# Substitutions in an antibody Fv modelled against a bacterial HTH arsR-type domain-containing protein

Target, HTH arsR-type domain-containing protein (residues unprefixed): MENYLSARFNALGDATRLAVVERLSGGSQTVSDLAKAHPMVLSAFTKHLGILERAGLITTEKVGRVRICHLNHAAMADLEGWLTDRQALWNRRLHRLERLIQSEKDDLP

Starting Fv (heavy chain H: and light chain L:, each numbered sequentially): VH: QVQLVQSGAEVKKPGASVKVSCKGSGYNIASYIMHWVRQAPGQRLEWIGEIDAGEDYTKYNQKFKGRVTLTVDISASTAYMELSSLRSEDTAVYYCARLLFDYGDEHAPDIWGQGTLVTVSS VL: DVVMTQSPLSLPVTPGEPASISCRSSQSLLDPDGDSYLNWYLQKPGQSPQLLIYGASNRASGVPDRFSGSGSGTDFTLKISRVEAEDVGVYYCMQGLLAPITFGQGTKVEIK

Computed backbone of the complex, before any changes:
Amino acid sequence: MENYLSARFNALGDATRLAVVERLSGGSQTVSDLAKAHPMVLSAFTKHLGILERAGLITTEKVGRVRICHLNHAAMADLEGWLTDRQALWNRRLHRLERLIQSEKDDLP
Amino acid sequence: QVQLVQSGAEVKKPGASVKVSCKGSGYNIASYIMHWVRQAPGQRLEWIGEIDAGEDYTKYNQKFKGRVTLTVDISASTAYMELSSLRSEDTAVYYCARLLFDYGDEHAPDIWGQGTLVTVSS
Amino acid sequence: DVVMTQSPLSLPVTPGEPASISCRSSQSLLDPDGDSYLNWYLQKPGQSPQLLIYGASNRASGVPDRFSGSGSGTDFTLKISRVEAEDVGVYYCMQGLLAPITFGQGTKVEIK
């Protein structure tokens, strides 16, 4: 499975989908239980689940008559890793600038 | 052939209840969401609620909350709408309509029952 | 509740000529994929509603290609390129996004 970082951030850029991911962080839930918390009709709500699943942020499985949604914890870890990597890159750039500023001070007469 | 066949016309007094049946054939009722809609004489269509036949899920128009109950008997392939504490303004044709339950795809209620006239009069 | 407003409410037409019905919602019906939760129905005299268009522009199965839908967000249009006698009845737009689902007032199309 290819890592689709941009699609995953886009999928999380919606209040409904962010709320779903937050609820699933507390454990798997049925489609129906998730849908009850939202003002949209069931069919409109399940389109949001489809977007999350295509982005790889959740998986679903059918157990008997119900469909259960699971958070993809590995996908969440990938997003967190990307953010951490960007922060590390920025910190190196700030450190380089600090060295440059300090060396200019040391050369002053 | 996919069909929704509803129970016959009913005449009720104010304060009574009515239970309208909607039998589906030619498809698996558990794979679809059932919507209920009514149309009073000369009025626009009005949504009553939806039920997922395969799960314990209903959502109602708040206008009817407390008076309407939607159920499905999967083994009989039949959906039911019960409306209690009837008033004269509940006189309408009541429709069931199915919706394909499919993740990620946009759908609309596509097959409608023939309608059930409920008349509420003293 | 999302208010759906249709125009015109009565539309006498000559067979063979085009017809156009507009529908406006009080709130955006746009989903995250850029599709709109706007459907069109025709209710012929003495019949139940039949689906014509879903998602603003997708023709339902068996609907002739003279019917087309357009629009996005809050403003939508149903067009009939060449009206036929069988097209008479009341046309409704419907929003399928938020509970309660709501319908327009209806547009009565009749042959003049």
């Amino acid at each position: 499975m290819e890592n689709y970082l941009s699609a995953r951030f886009n999928a999380l850029g919606d209040a409904t989908r962010l709320a779903v991911v937050e609820r699933l962080s507390g454990g798997s839930q049925t489609v129906s239980d998730l849908a009850k918390a939202h003002p949209m009709v069931l069919s409109a709500f399940t389109k949001h689940l489809g977007i999350l699943e295509r982005a790889g942020l959740i998986t679903t499985e059918k157990v008997g008559r119900v469909r259960i949604c699971h958070l993809n914890h590995a996908a969440m870890a990938d997003l967190e890793g990307w953010l951490t990597d960007r922060q590390a890159l920025w910190n190196r750039r700030l450190h380089r600038l600090e060295r440059l500023i300090q060396s200019e001070k040391d050369d002053l007469p | 052939q996919v069909q929704l066949v509803q129970s016959g016309a009913e005449v009720k007094k104010p304060g009574a209840s009515v239970k309208v049946s909607c039998k589906g054939s030619g498809y698996n009722i558990a794979s679809y969401i059932m919507h209920w809609v009514r149309q009073a004489p000369g009025q626009r269509l009005e949504w009553i609620g939806e039920i997922d036949a395969g799960e314990d899920y209903t959502k109602y128009n708040q206008k009817f909350k407390g008076r309407v109950t939607l159920t499905v008997d999967i083994s009989a392939s039949t959906a039911y709408m019960e409306l209690s504490s009837l008033r004269s303004e509940d006189t309408a044709v009541y429709y069931c309509a199915r919706l394909l339950f499919d993740y990620g795809d946009e759908h609309a209620p596509d097959i409608w029952g023939q309608g059930t006239l409920v008349t509420v009069s003293s | 509740d999302v208010v759906m407003t249709q125009s015109p409410l009565s539309l006498p037409v000559t067979p063979g000529e085009p017809a156009s019905i507009s529908c406006r919602s009080s709130q955006s019906l746009l989903d995250p994929d850029g599709d709109s939760y706007l459907n069109w129905y025709l209710q012929k005299p003495g019949q139940s509603p039949q689906l014509l268009i879903y998602g603003a522009s997708n023709r339902a199965s068996g609907v002739p290609d003279r019917f087309s839908g357009s629009g996005s967000g809050t403003d939508f249009t149903l067009k009939i390129s060449r009206v036929e006698a069988e097209d008479v009845g009341v046309y409704y737009c419907m929003q399928g996004l938020l509970a309660p689902i709501t319908f327009g007032q209806g547009t009565k199309v009749e042959i003049k």

All structures and binding outcomes here are computational predictions from a model's assessment of the interface, not measurements.

## Heavy-chain loops around target L42

The first candidate combines I to L at position H:33 with Y to G at position H:57, and predicted binding is essentially unchanged. In CDR-H1, leucine rests against target L42 and S43 as isoleucine does. In CDR-H2, glycine gives up the tyrosine's packing against S32, A35, K36 and L42 and only grazes S32 and L42. A new hydrogen bond from H:K59 to the A35 backbone may compensate. Neither substitution is kept.

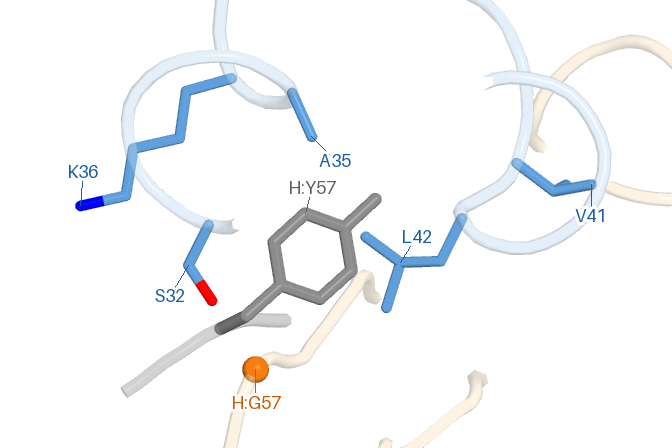
Y to G at position H:57, with the old side chain in gray, the new residue in orange and target S32, A35, K36, V41 and L42 in blue. Throughout, dashed lines are the polar contacts of just the one model drawn; the discussion ignores those that don't recur across predictions.

I to P at position H:33 is predicted to be tolerated, without benefit. Proline makes no persistent contact, H:E50 loses its packing with V41, and H:F101 loses T46. The isoleucine's contacts with L42 and S43 thus appear dispensable, and the starting design stays in place.

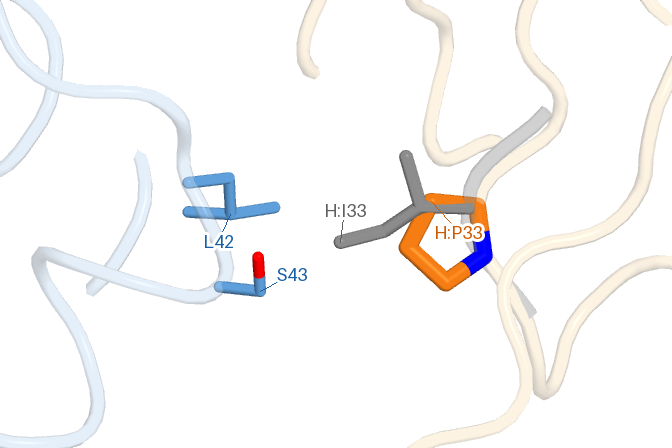
I to P at position H:33, beside target L42 and S43.

Y to P at position H:57 is predicted to impair binding and is dropped. The tyrosine's packing from S32 to L42 is removed, and the complex cannot be modelled reliably. Since glycine is tolerated in the first candidate, proline's backbone constraint may matter more than the missing aromatic ring.

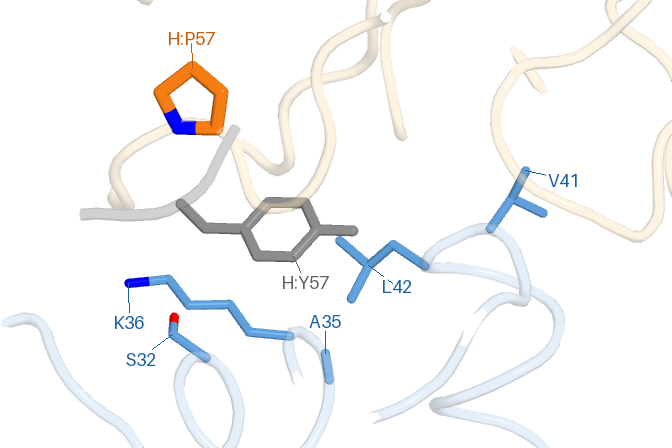
Y to P at position H:57, with target S32, A35, K36, V41 and L42.

## CDR-L1 near target D14 and K47

P to S at position L:32 is predicted to improve binding. Proline has no lasting contact here, whereas serine hydrogen-bonds to target D14. L:Y37 also gains a hydrogen bond to K47, although H:E50 loses packing with V41 and H:Y103 with T46. A small hydrogen-bond donor plausibly suits the acidic D14, and this candidate becomes the best design so far.

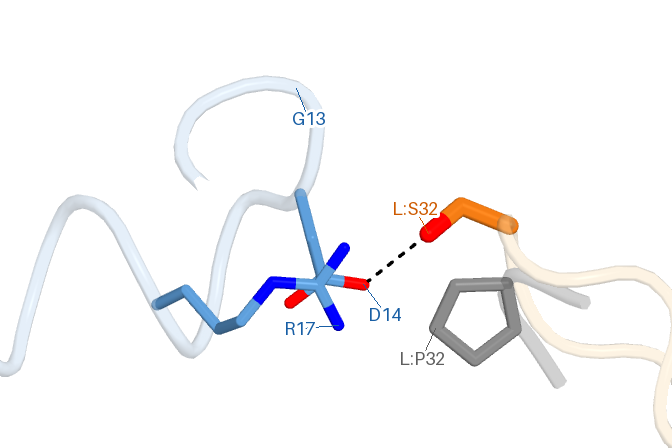
P to S at position L:32, with the old binder overlaid on the new pose near target G13, D14 and R17.

With D to G at position L:35, predicted binding is reduced. The aspartate forms a salt bridge with K47 on a target helix, and glycine offers no replacement. Losing this charge pair probably outweighs the recovered packing of H:E50 against V41, so aspartate stays.

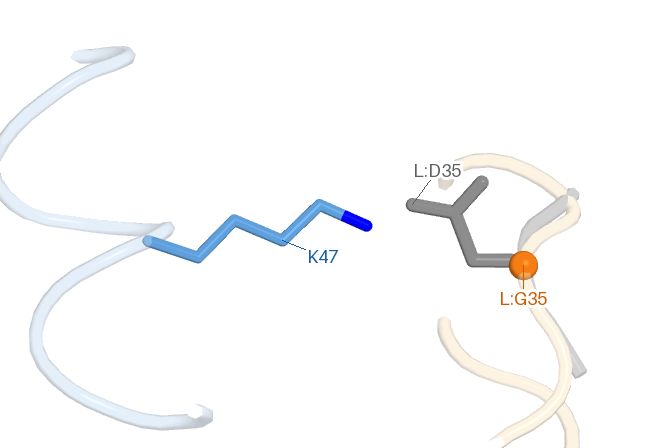
D to G at position L:35, beside target K47.

## Loops around target V31 to S43

L to G at position H:99 is predicted to be neutral and is not adopted. In the best design so far, this CDR-H3 leucine only brushes S43, so there seems little to lose. Glycine makes no stable contact, while H:Y103 regains its packing with T46.

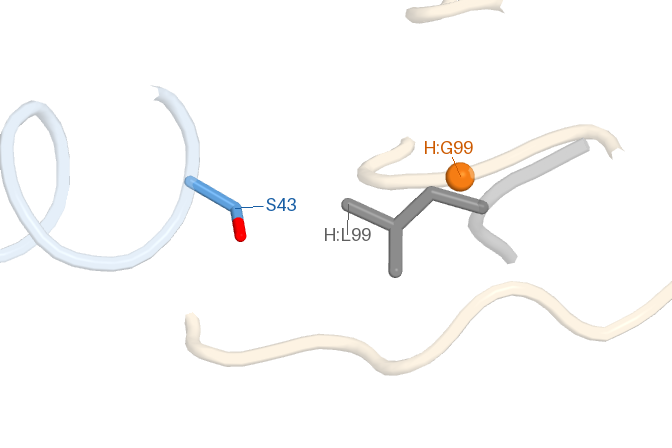
L to G at position H:99, beside target S43.

Y to E at position H:57 is predicted to be severely damaging and is discarded. Tyrosine lies against S32, A35 and L42, but the glutamate variant has no dependable placement on the target. A carboxylate may be costly to bury against this partly nonpolar patch.

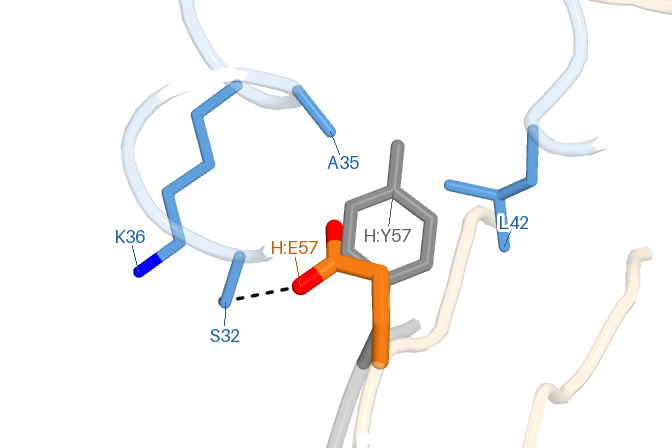
Y to E at position H:57, with target S32, A35, K36 and L42.

The candidate with L to I at position L:97 is inferior by the score, and leucine is retained. Both residues form the same main-chain hydrogen bond from CDR-L3 to V41. Elsewhere, L:D33 loses packing with K47 and H:E50 gains it with V41. These contacts do not clearly explain the decline.

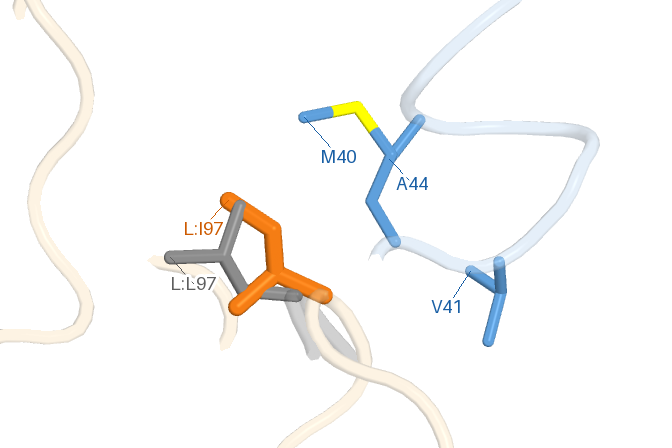
L to I at position L:97, with target M40, V41 and A44.

E to L at position H:55 is predicted to boost binding. This CDR-H2 glutamate lies against V31 and R67 and forms a salt bridge with the latter. Leucine forfeits the charge pair but keeps both packing partners and reaches L42. H:D56 gains a backbone hydrogen bond to S32, and H:Y57 regains K36. Covering the hydrophobic V31 and L42 appears to be worth more than the salt bridge, and the substitution joins L:S32 in the best design so far.

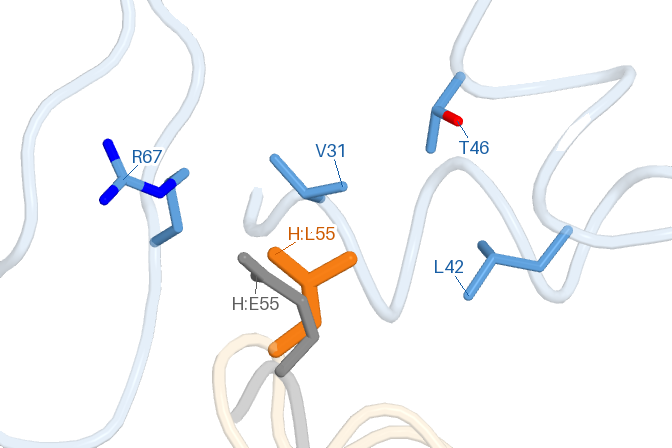
E to L at position H:55, with target V31, L42, T46 and R67.

## Contacts around target V41, S43 and K47

Together, D to Q at position L:33 and I to Y at position L:101 are predicted to diminish binding sharply. L:D33 in CDR-L1 forms salt bridges with R17 and K47 despite lying near the like-charged D14, and L:I101 in CDR-L3 rests on V41. The variant yields no trustworthy structure of the complex. Lost charge pairing, crowding by tyrosine or both could be responsible, and neither substitution is kept.

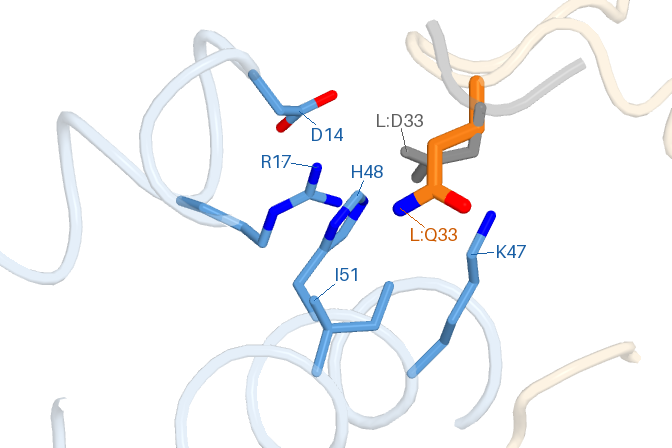
D to Q at position L:33, with the variant overlaid on the earlier pose near target D14, R17, K47, H48 and I51.

H to D at position H:107 leaves predicted binding about the same. Either side chain at this CDR-H3 position only skims S43, which may explain the indifference, although L:D33 loses packing with K47. Histidine stays.

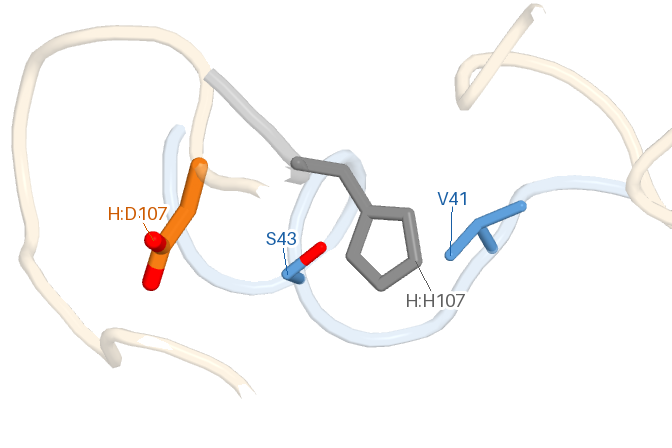
H to D at position H:107, beside target V41 and S43.

## The heavy-chain face of the interface

I to W at position H:33 is predicted to impair binding and is set aside. Tryptophan keeps the contacts with L42 and S43 and adds T46, so lost contacts cannot account for the result. Given the tolerance of leucine and proline, the indole may simply be too bulky.

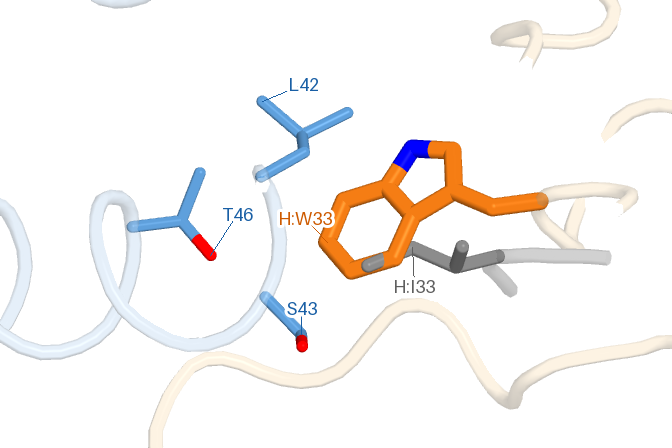
I to W at position H:33, with target L42, S43 and T46.

After Y to L at position H:57, predicted binding is greatly reduced. Leucine retains S32 and L42 and picks up V31, but leaves A35 and K36. H:L55 loses V31 and L42, and H:D52 loses L42, while H:K59 gains packing with L42 and a hydrogen bond to the A35 backbone. The branched side chain may disturb its neighbours in a way that glycine does not. Tyrosine remains.

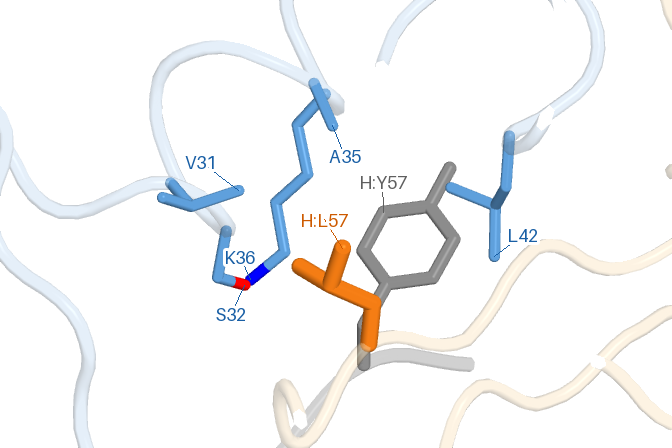
Y to L at position H:57, with target V31, S32, A35, K36 and L42.

A candidate pairing Y to D at position H:57 with D to Y at position L:31 is far inferior by the score and is discarded. It removes both the ring that covers S32, A35, K36 and L42 and a CDR-L1 salt bridge to K47, and its binding mode is uncertain. The changes echo the earlier glutamate at H:57 and the charge loss at L:35, but their effects cannot be separated.

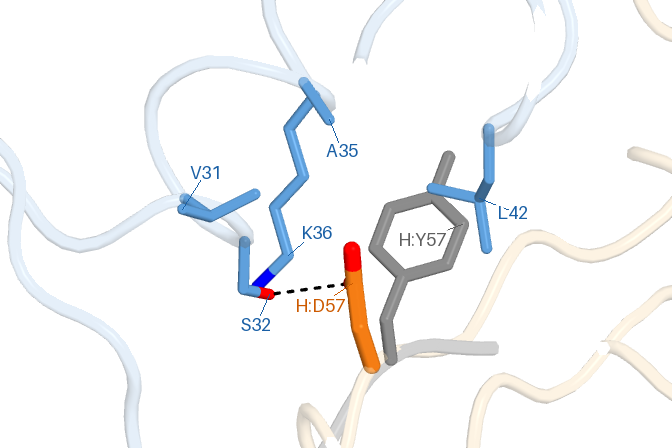
Y to D at position H:57, with target V31, S32, A35, K36 and L42.

G to D at position H:104 is predicted to be tolerated, with no gain, and is not carried forward. This CDR-H3 glycine has only a glancing contact with K47, whereas aspartate forms a salt bridge with R54. The cost of desolvating the charges may cancel their attraction.

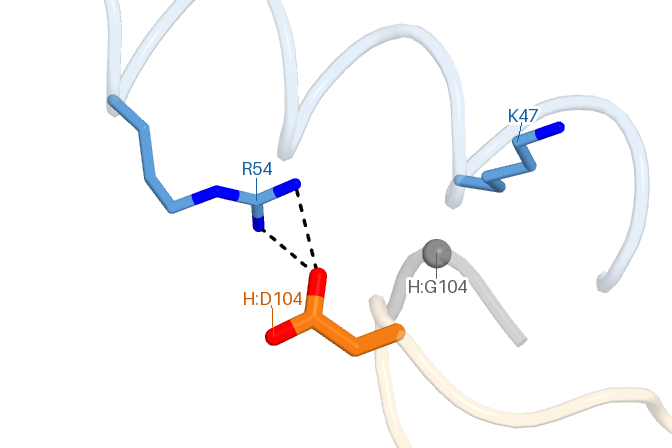
G to D at position H:104, beside target K47 and R54.

Combining I to P at position H:33 with F to L at position H:101 is predicted to be advantageous, and both are kept. Proline holds the contact with L42 but gives up S43. In CDR-H3, phenylalanine by now has no persistent contact, and leucine lightly touches V41 and S43. Smaller residues may let the loops settle more easily, but the contacts explain little. Proline alone is neutral in the starting design and leucine is not tested alone, so neither can take the credit.

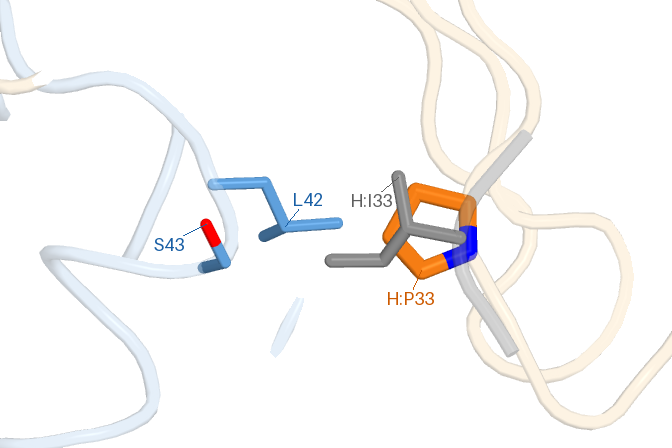
I to P at position H:33, with target L42 and S43.

## The whole interface

The best design overall carries H:P33, H:L55, H:L101 and L:S32. Its predicted binding is greatly improved over the start, and its interface is modelled with confidence.

Final Fv: VH: QVQLVQSGAEVKKPGASVKVSCKGSGYNIASYPMHWVRQAPGQRLEWIGEIDAGLDYTKYNQKFKGRVTLTVDISASTAYMELSSLRSEDTAVYYCARLLLDYGDEHAPDIWGQGTLVTVSS VL: DVVMTQSPLSLPVTPGEPASISCRSSQSLLDSDGDSYLNWYLQKPGQSPQLLIYGASNRASGVPDRFSGSGSGTDFTLKISRVEAEDVGVYYCMQGLLAPITFGQGTKVEIK

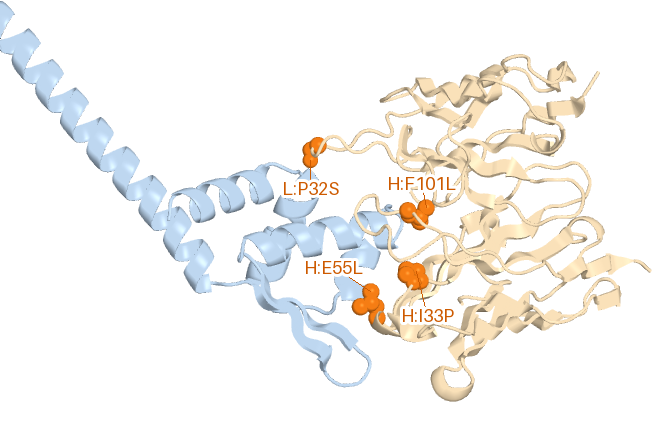
The final complex, with the target in pale blue, the binder in pale orange and side chains that differ from the start as orange spheres.

The predictions favor nonpolar cover for target V31 and L42, with leucine at H:55 and tyrosine at H:57 extending across S32, A35 and K36. They prefer a modest side chain at H:33, with proline faring best in the design that also has leucine at H:101. Around target K47 and R17 they favor aspartate at L:35 and, on evidence from paired substitutions only, at L:31 and L:33. A small donor such as serine at L:32 suits D14. Between these patches, H:E50, H:K59, L:L97 and L:A99 hydrogen-bond to the target backbone from H38 to L42, and L:I101 rests against V41.

The predictions disfavor proline, leucine or an acidic residue at H:57, tryptophan at H:33, isoleucine at L:97 and loss of negative charge beside K47. The substitutions tried at H:99, H:104 and H:107 make little predicted difference, even when one adds a salt bridge.